# Fitting a minibinder to a Kutzneria immunity protein

A tyrosine, with its broad ring and hydrogen-bonding tip, marks a helical face on the target, an Immunity protein 35 domain-containing protein from Kutzneria. Nearby runs a loop carrying two phenylalanines. The binder is a helical miniprotein of 94 residues.

Target sequence, possibly a single domain: MESLAVHLEAIGVDDDDVSIGETADSRWCILQGVDGAWSVFYRERGDNFDESVFALESDACYTLLGRMTVLQITRGRFQFEDGAE

Starting binder: SKKFADKLIDIIIEPVKKGDISAVQGFLNYLFIEFLELAKDEGEEEAIDKFVEVYEKLQEALKNGDYDEARKALKEILKIIFEFIKKIQKKLKQ

Backbone model:
Amino acid sequence: MESLAVHLEAIGVDDDDVSIGETADSRWCILQGVDGAWSVFYRERGDNFDESVFALESDACYTLLGRMTVLQITRGRFQFEDGAE
Amino acid sequence: SKKFADKLIDIIIEPVKKGDISAVQGFLNYLFIEFLELAKDEGEEEAIDKFVEVYEKLQEALKNGDYDEARKALKEILKIIFEFIKKIQKKLKQ
């Protein structure tokens, strides 16, 4: 879990784009439930969408990293190659 | 000074060099399924074919412990996804 925040920062994900360890609206969330399973979902207005559940923390973390990579590309924030600079 | 793509590739490949392939499998398996579904819905057969080809190259490289080839294949996969997303965004702006 701690390395996840570092990995997300490395691809330009802001604190407001993800919620780690708790729920928050208007962003992707990752947390461990009372049963010990790890959930990854998008949350909006108190509802969870596109939920995936994992037994292992690492699977949940890398899955979220993949989702956030696609999001960063979609938003035009993902640096793939050097520009002319 | 590394690009986001290169940083991401490092994050995924470094565990594999230490014998832990779960990072690559976790990141790519989920992304692979979502990309194929989205590309199929958009009728992007060429992108699908290219993605599958490179995904097979990545799996072969990982099986052989050829991490230089694995990094090249992974970077190509990211490029295919990147270009696909840019194409779809351009289509939506018209």

All structures and outcomes here come from computer prediction, and none has been measured in an assay. Each variant makes one or two swaps in the current lead, the best binder so far, and is compared with it.

## Around the target's Phe80 and Asp59

Binder Phe82, in helix 4, rests against the target's Ile73 and Phe80. Would Phe82 to Tyr outcompete the starting design?

Prediction: Plausibly not; they look evenly matched. Tyrosine keeps the same partners, and its hydroxyl seems to add nothing. The starting design remains the current lead.

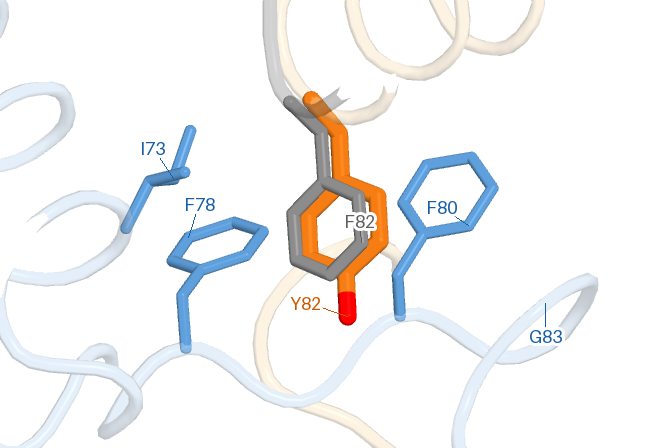
Phe82 to Tyr beside target Ile73, Phe78 and Phe80, with the old side chain gray, the new one orange and target residues blue. The close-ups each come from a single predicted structure, whose polar contacts are dashed; the text goes by what most predictions agree on, which may be fewer bonds.

Binder Gly26, in helix 2, only grazes the target's Tyr62 and Thr63. If the current lead acquires Gly26 to His, which way does binding move?

Prediction: Upward, most likely. Histidine lies against target Phe54 and Asp59 and hydrogen bonds to the aspartate, while helix 1 gains contact with target Tyr62. A polar ring probably makes good use of space that glycine leaves empty. His26 is carried forward.

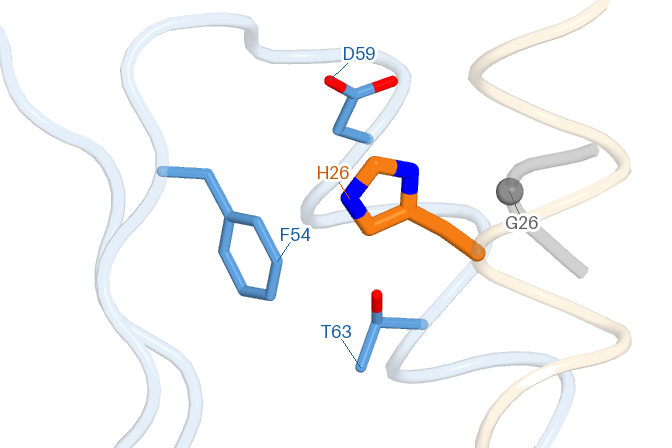
Gly26 to His with target Phe54, Asp59 and Thr63.

## The binder's first helix and the target's loops

Binder Phe4 spreads across target residues Ala10 to Gly12 and Arg77 to Gln79, while Leu8 touches the target's Ile11, Leu65, Thr69 and Phe78. Is Phe4 to Leu with Leu8 to Ala a gain or a loss?

Prediction: Seemingly a loss. Leu4 keeps only target Ile11 and Ala8 only Phe78, and the backbone hydrogen bond from position 4 to target Gln79 disappears. Shrinking both side chains may leave this corner underfilled, though their effects cannot be separated.

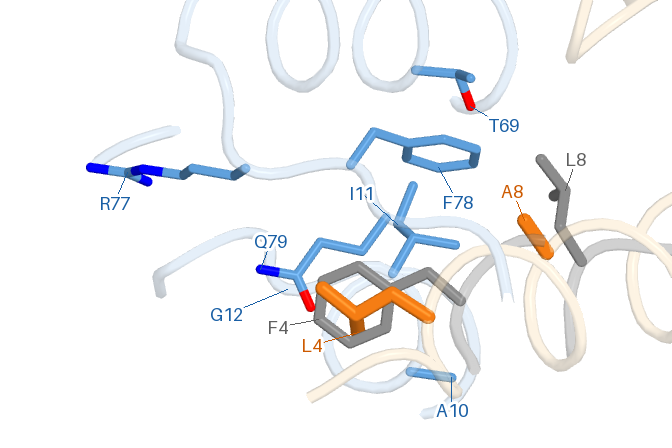
Phe4 to Leu and Leu8 to Ala near target Ile11, Thr69 and Phe78.

With Phe4 still bridging those two target segments, does Phe4 to Arg alone make a better binder?

Prediction: No, they are on par. Arginine leans on target Ile11 and Phe78 and hydrogen bonds to the backbone of Arg77. Its long stem and polar tip apparently compensate for the ring, but the current lead stays.

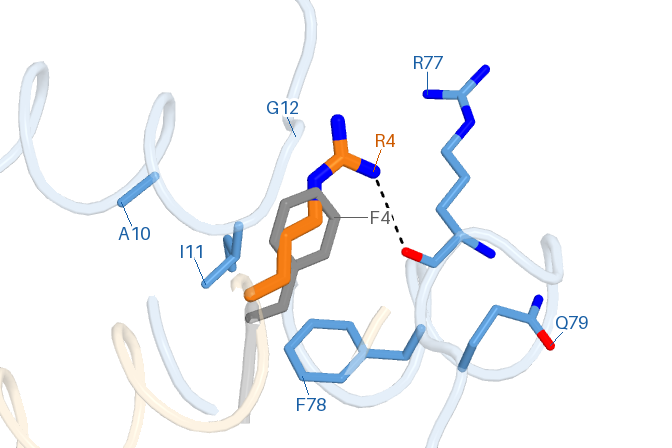
Phe4 to Arg among target Ile11, Arg77 and Phe78.

Leu8 sits in its largely hydrophobic patch, and Tyr30, in helix 2, touches the target's Arg67 and Val70. Would Leu8 to Glu with Tyr30 to Ile be preferred over the current lead?

Prediction: Yes, it binds better. Ile30 settles over target Thr63, Gly66 and Arg67, Glu8 touches target Ala10, and binder Lys2 gains hydrogen bonds to the backbone of target Glu9 and Arg77. A snugger helix 2 or a rearranged helix 1 could be responsible. Both swaps are carried forward.

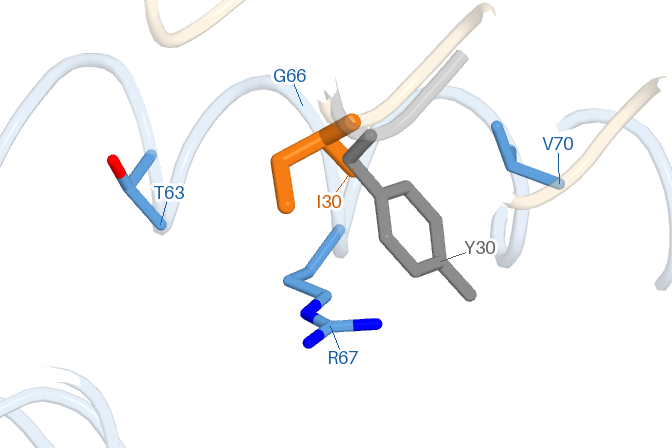
Tyr30 to Ile with target Thr63, Gly66, Arg67 and Val70.

## The helical face and its borders

Binder Phe27, in helix 2, covers the target's Tyr62, Leu65, Gly66 and Thr69. Is Phe27 to Thr better, worse or the same?

Prediction: Much worse. Threonine reaches only Tyr62, hydrogen bonding to its backbone, and the binder shifts on the target. Gly66 has no side chain, so it probably leaves a hollow that a ring can fill and threonine cannot.

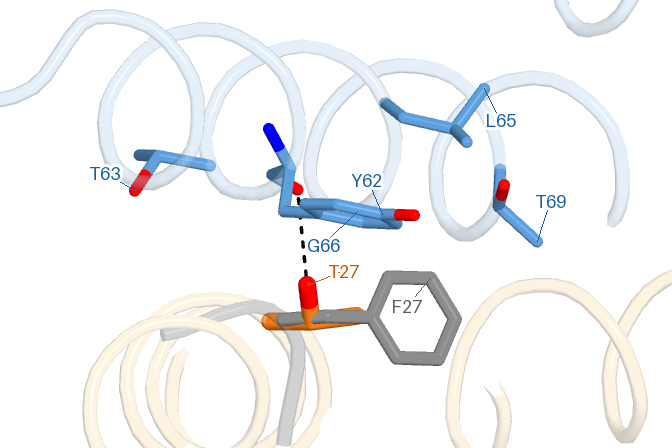
Phe27 to Thr facing target Tyr62, Leu65, Gly66 and Thr69.

In the current lead, Phe82 now lies against target Gln79 and Phe80. Would Phe82 to Tyr win the competition in this setting?

Prediction: Plausibly not; it looks like another tie. Tyrosine adds contact with target Ile73, yet either ring appears to serve. Phe82 stays.

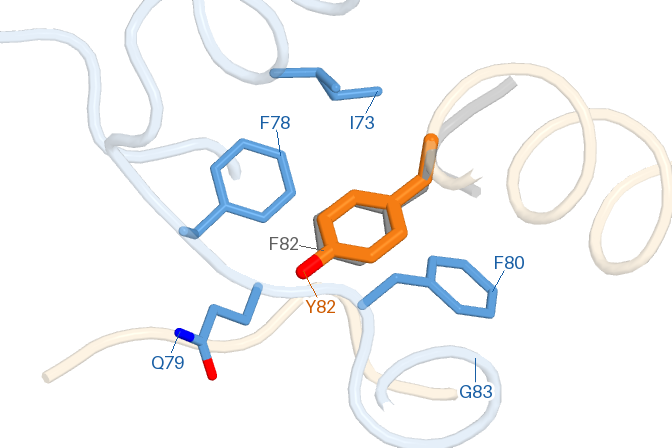
Phe82 to Tyr near target Ile73, Gln79 and Phe80.

Binder Ser22, in helix 2, hydrogen bonds to target Asp59, and Ile30 covers target Thr63, Gly66 and Arg67. Where would Ser22 to Lys with Ile30 to Thr take binding?

Prediction: Most likely sharply downward. Lys22 forms a salt bridge with Asp59, but binder Ala23 loses its backbone hydrogen bond to that residue, and Thr30 no longer reaches Thr63. Crowding at Asp59 or thinner hydrophobic cover might each contribute.

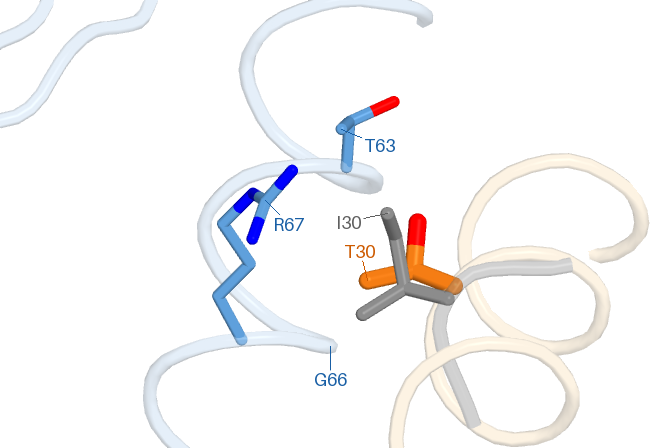
Ile30 to Thr with target Thr63, Gly66 and Arg67.

Binder Lys2, at the start of helix 1, touches target Ala10 and Phe78 and hydrogen bonds to the backbone of Glu9, Arg77 and Gln79. Leu31, in helix 2, just brushes target Gly66, Thr69 and Val70. Is Lys2 to Gly with Leu31 to Phe a gain or a loss?

Prediction: A loss, it seems. Phe31 meets target Thr69, Val70 and Ile73, while Gly2 retains only the bond to Gln79. Flexible glycine may loosen the helix end, or the new ring may fit awkwardly.

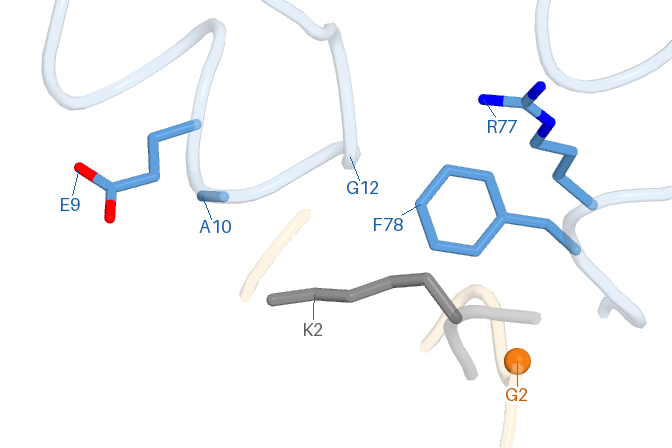
Lys2 to Gly near target Glu9, Ala10, Arg77 and Phe78.

Binder Lys18, in helix 1, has no lasting contact with the target, and Lys79, in helix 4, rests on target Phe80. Does Lys18 to Arg with Lys79 to Leu give a better binder?

Prediction: No, the two are level. Arg18 also stays clear of the target, and Leu79 keeps the Phe80 contact. Lysine's hydrocarbon stem presumably offers that ring much the same surface as leucine. Neither swap is kept.

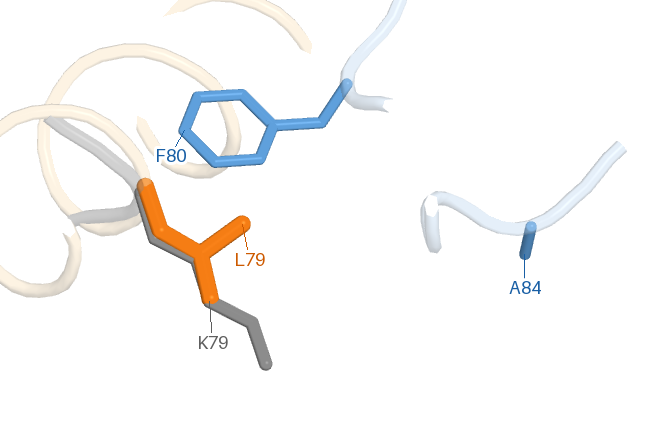
Lys79 to Leu beside target Phe80 and Ala84.

Binder Ala23 nestles against target Ser58 and Tyr62, its backbone bonded to Asp59, and Ile30 still spans target Thr63, Gly66 and Arg67. Would Ala23 to Gly with Ile30 to Tyr be preferred?

Prediction: No, the current lead binds better. Tyr30 keeps isoleucine's partners and adds a hydrogen bond to target Ser52, but Gly23 retains only the Asp59 bond. Losing a methyl group could cost packing and helix stability, although the tyrosine may share the blame.

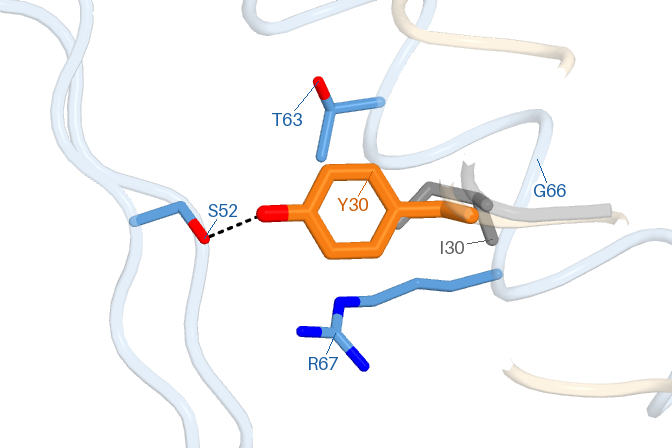
Ile30 to Tyr with target Ser52, Thr63, Gly66 and Arg67.

## Helix 1 along the phenylalanine loop

Binder Phe4 now sits on target Phe78 and Phe80, with backbone hydrogen bonds to Gln79 and Glu81. With Glu8 and Ile30 in place, is Phe4 to Arg better, worse or the same?

Prediction: Better. Arg4 contacts target Ala10, Ile11 and Gln79, while binder Ala5 takes over the two phenylalanines and pairs its backbone with Gln79. This arrangement seems to suit the loop, even though Lys2 loses contacts. A swap that tied earlier can pay off in a new background, and Arg4 is carried forward.

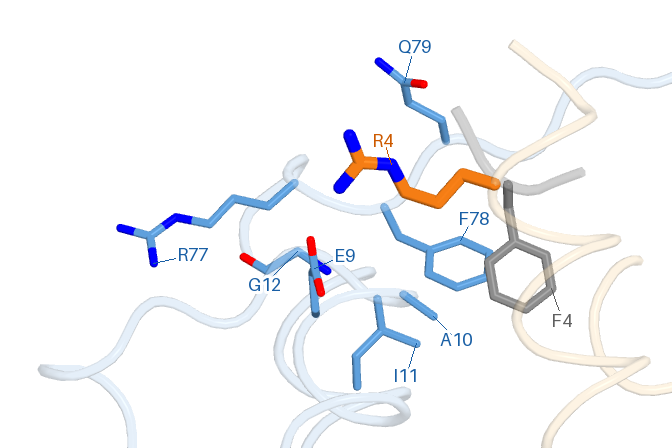
Phe4 to Arg among target Ala10, Ile11, Phe78 and Gln79.

Binder Ile11, in helix 1, touches target His7, and its backbone hydrogen bonds to target Tyr62. Would Ile11 to Leu outcompete the current lead?

Prediction: Probably not; they are closely matched. Leucine keeps those interactions, reaches target Val6 and adds a backbone bond to His7. Either hydrophobic shape seems acceptable, and isoleucine stays.

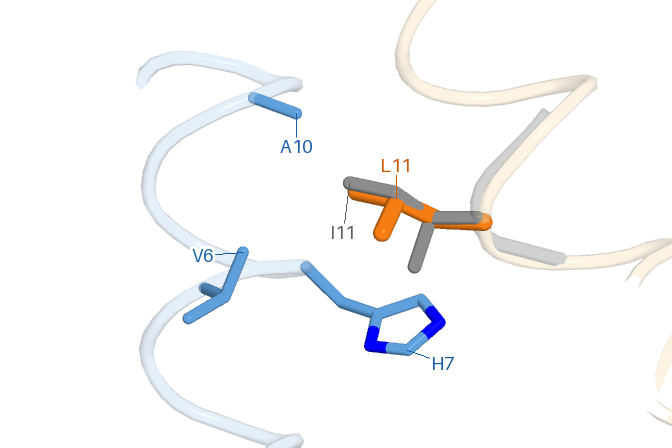
Ile11 to Leu beside target Val6, His7 and Ala10.

Binder Ala5 is tucked against target Phe78 and Phe80, its backbone paired with Gln79. If it acquires Ala5 to Arg, which way does the current lead's binding move?

Prediction: Downward, most likely. Arg5 holds no stable contact with the target, and binder Glu8 loses its hydrogen bond to target Thr69. A long, charged side chain probably cannot sit as close to the loop as alanine does.

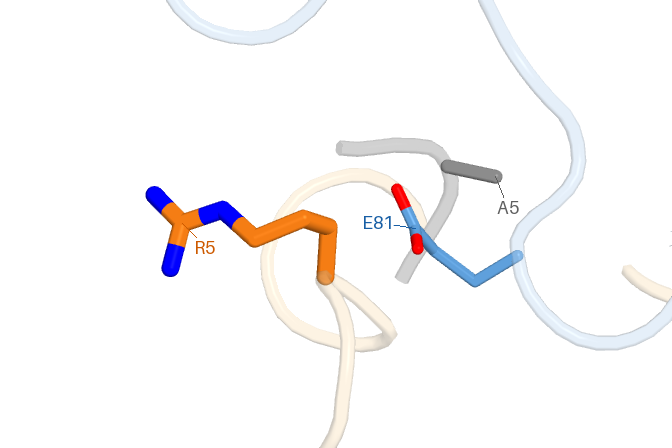
Ala5 to Arg near target Glu81, with the old binder laid onto the new pose.

Ala5 lies on the target's loop, and Ala23 against target Ser58 and Tyr62. Is Ala5 to Arg with Ala23 to Gly a gain or a loss?

Prediction: Apparently a loss. This time Arg5 touches target Phe78 and Gln79 and hydrogen bonds to the latter's backbone, but the Phe80 contact and backbone pairing are gone. Gly23 only skims target Asp59 and Tyr62. Arg5 already carries a predicted cost alone, so glycine's share is unclear.

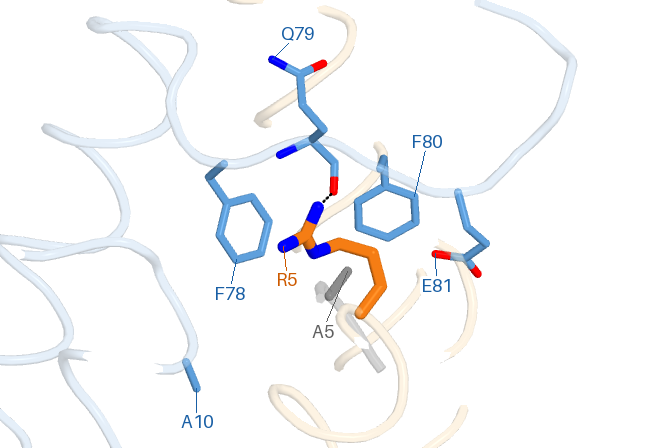
Ala5 to Arg with target Phe78, Gln79 and Phe80.

## From the target's Tyr62 to Thr74

Binder Phe27 still covers target Tyr62, Leu65, Gly66 and Thr69. Does Phe27 to Val make a better binder?

Prediction: No, a far poorer one. Valine reaches only Tyr62, and binder Ile12 loses its hold on that tyrosine. Since hydrophobic valine fares like polar threonine, reach probably matters more here than hydrophobicity alone.

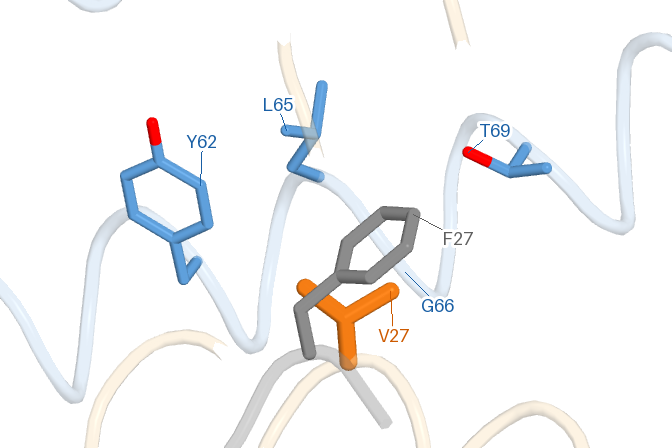
Phe27 to Val facing target Tyr62, Leu65, Gly66 and Thr69.

Against that same patch, would Phe27 to Trp be preferred over the current lead?

Prediction: No, the current lead binds better, though the gap is smaller than with valine or threonine. Tryptophan covers target Tyr62, Leu65 and Gly66 and hydrogen bonds to Thr69. These contacts do not explain the drop; perhaps the double ring is too large to seat well.

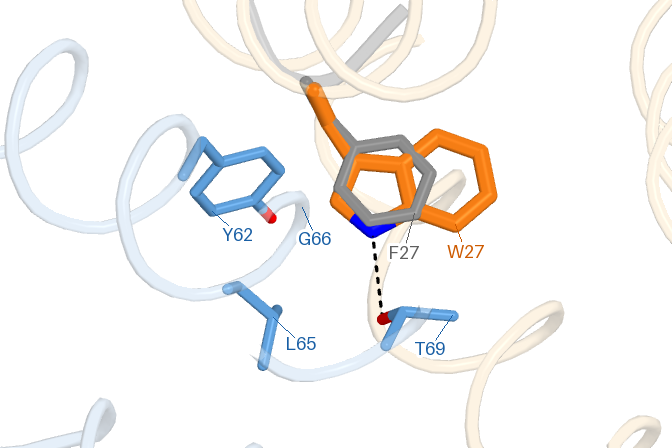
Phe27 to Trp against target Tyr62, Leu65, Gly66 and Thr69.

Binder Glu34, in helix 2, forms a salt bridge with target Arg67 and touches Val70, while Ala5 rests on target Phe78 and Phe80. Is Ala5 to Arg with Glu34 to Ala better, worse or the same?

Prediction: Worse. Ala34 keeps Val70 but gives up the salt bridge, and Arg5 only grazes target Glu81. The arginine may account for the result, leaving the value of the salt bridge unsettled.

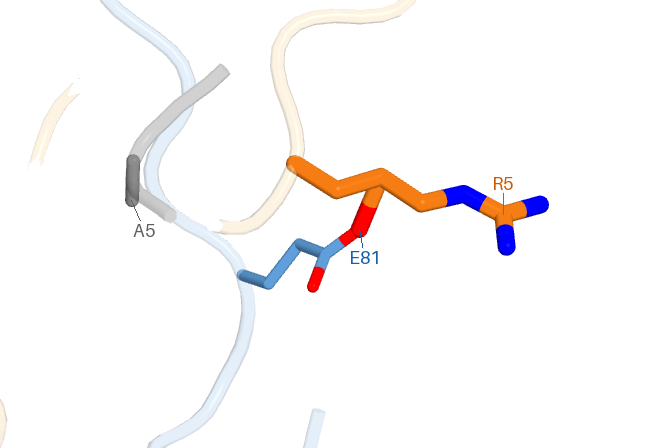
Ala5 to Arg near target Glu81, with the old binder superimposed on the new pose.

Binder Ile85, in helix 4, touches target Ile73. Would Ile85 to Phe outcompete the current lead?

Prediction: No, it would plausibly lose. The ring reaches target Val70 and Thr74 as well as Ile73, so the contacts offer no clear explanation. Extra bulk may strain the fit.

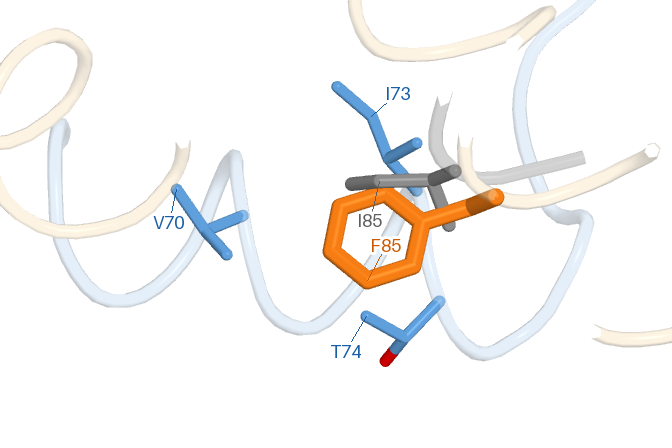
Ile85 to Phe with target Val70, Ile73 and Thr74.

## What this target wants

The best design carries Phe4 to Arg, Leu8 to Glu, Gly26 to His and Tyr30 to Ile. It is predicted to bind far better than the start, with a confidently modelled interface.

Best binder: SKKRADKEIDIIIEPVKKGDISAVQHFLNILFIEFLELAKDEGEEEAIDKFVEVYEKLQEALKNGDYDEARKALKEILKIIFEFIKKIQKKLKQ

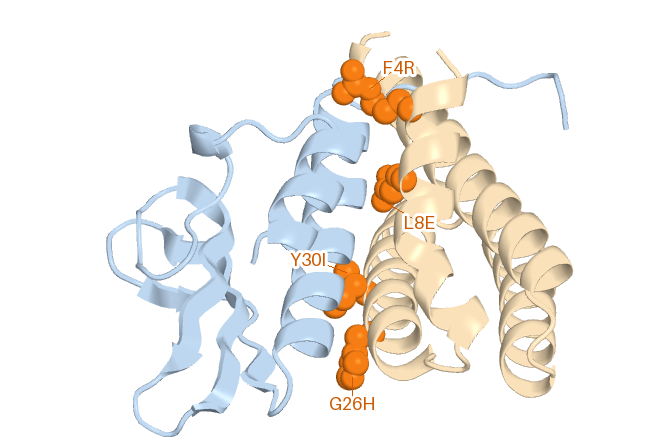
The whole final complex, with the target pale blue, the binder pale orange and side chains that differ from the start as orange spheres.

At the center, the predictions favor phenylalanine at binder position 27, covering target Tyr62, Leu65, Gly66 and Thr69. They also favor histidine at 26, beside target Phe54 and Asp59. The best design surrounds these with small Ser22 and Ala23, compact Ile30, and Glu34 opposite target Arg67, although those residues were only tested in paired swaps.

At the loop, the predictions favor alanine at binder position 5 against target Phe78 and Phe80, with arginine at 4 once Glu8 and Ile30 are present. Position 11 accepts isoleucine or leucine, position 82 accepts phenylalanine or tyrosine, and position 85 prefers isoleucine to phenylalanine.

The predictions argue most strongly against a small side chain at 27 and against combining Lys22 with Thr30. They also disfavor Trp27, Arg5 and every tested variant that introduces glycine. On this target, extra contacts do not guarantee stronger predicted binding, and the size of each side chain appears to matter as much as its chemistry.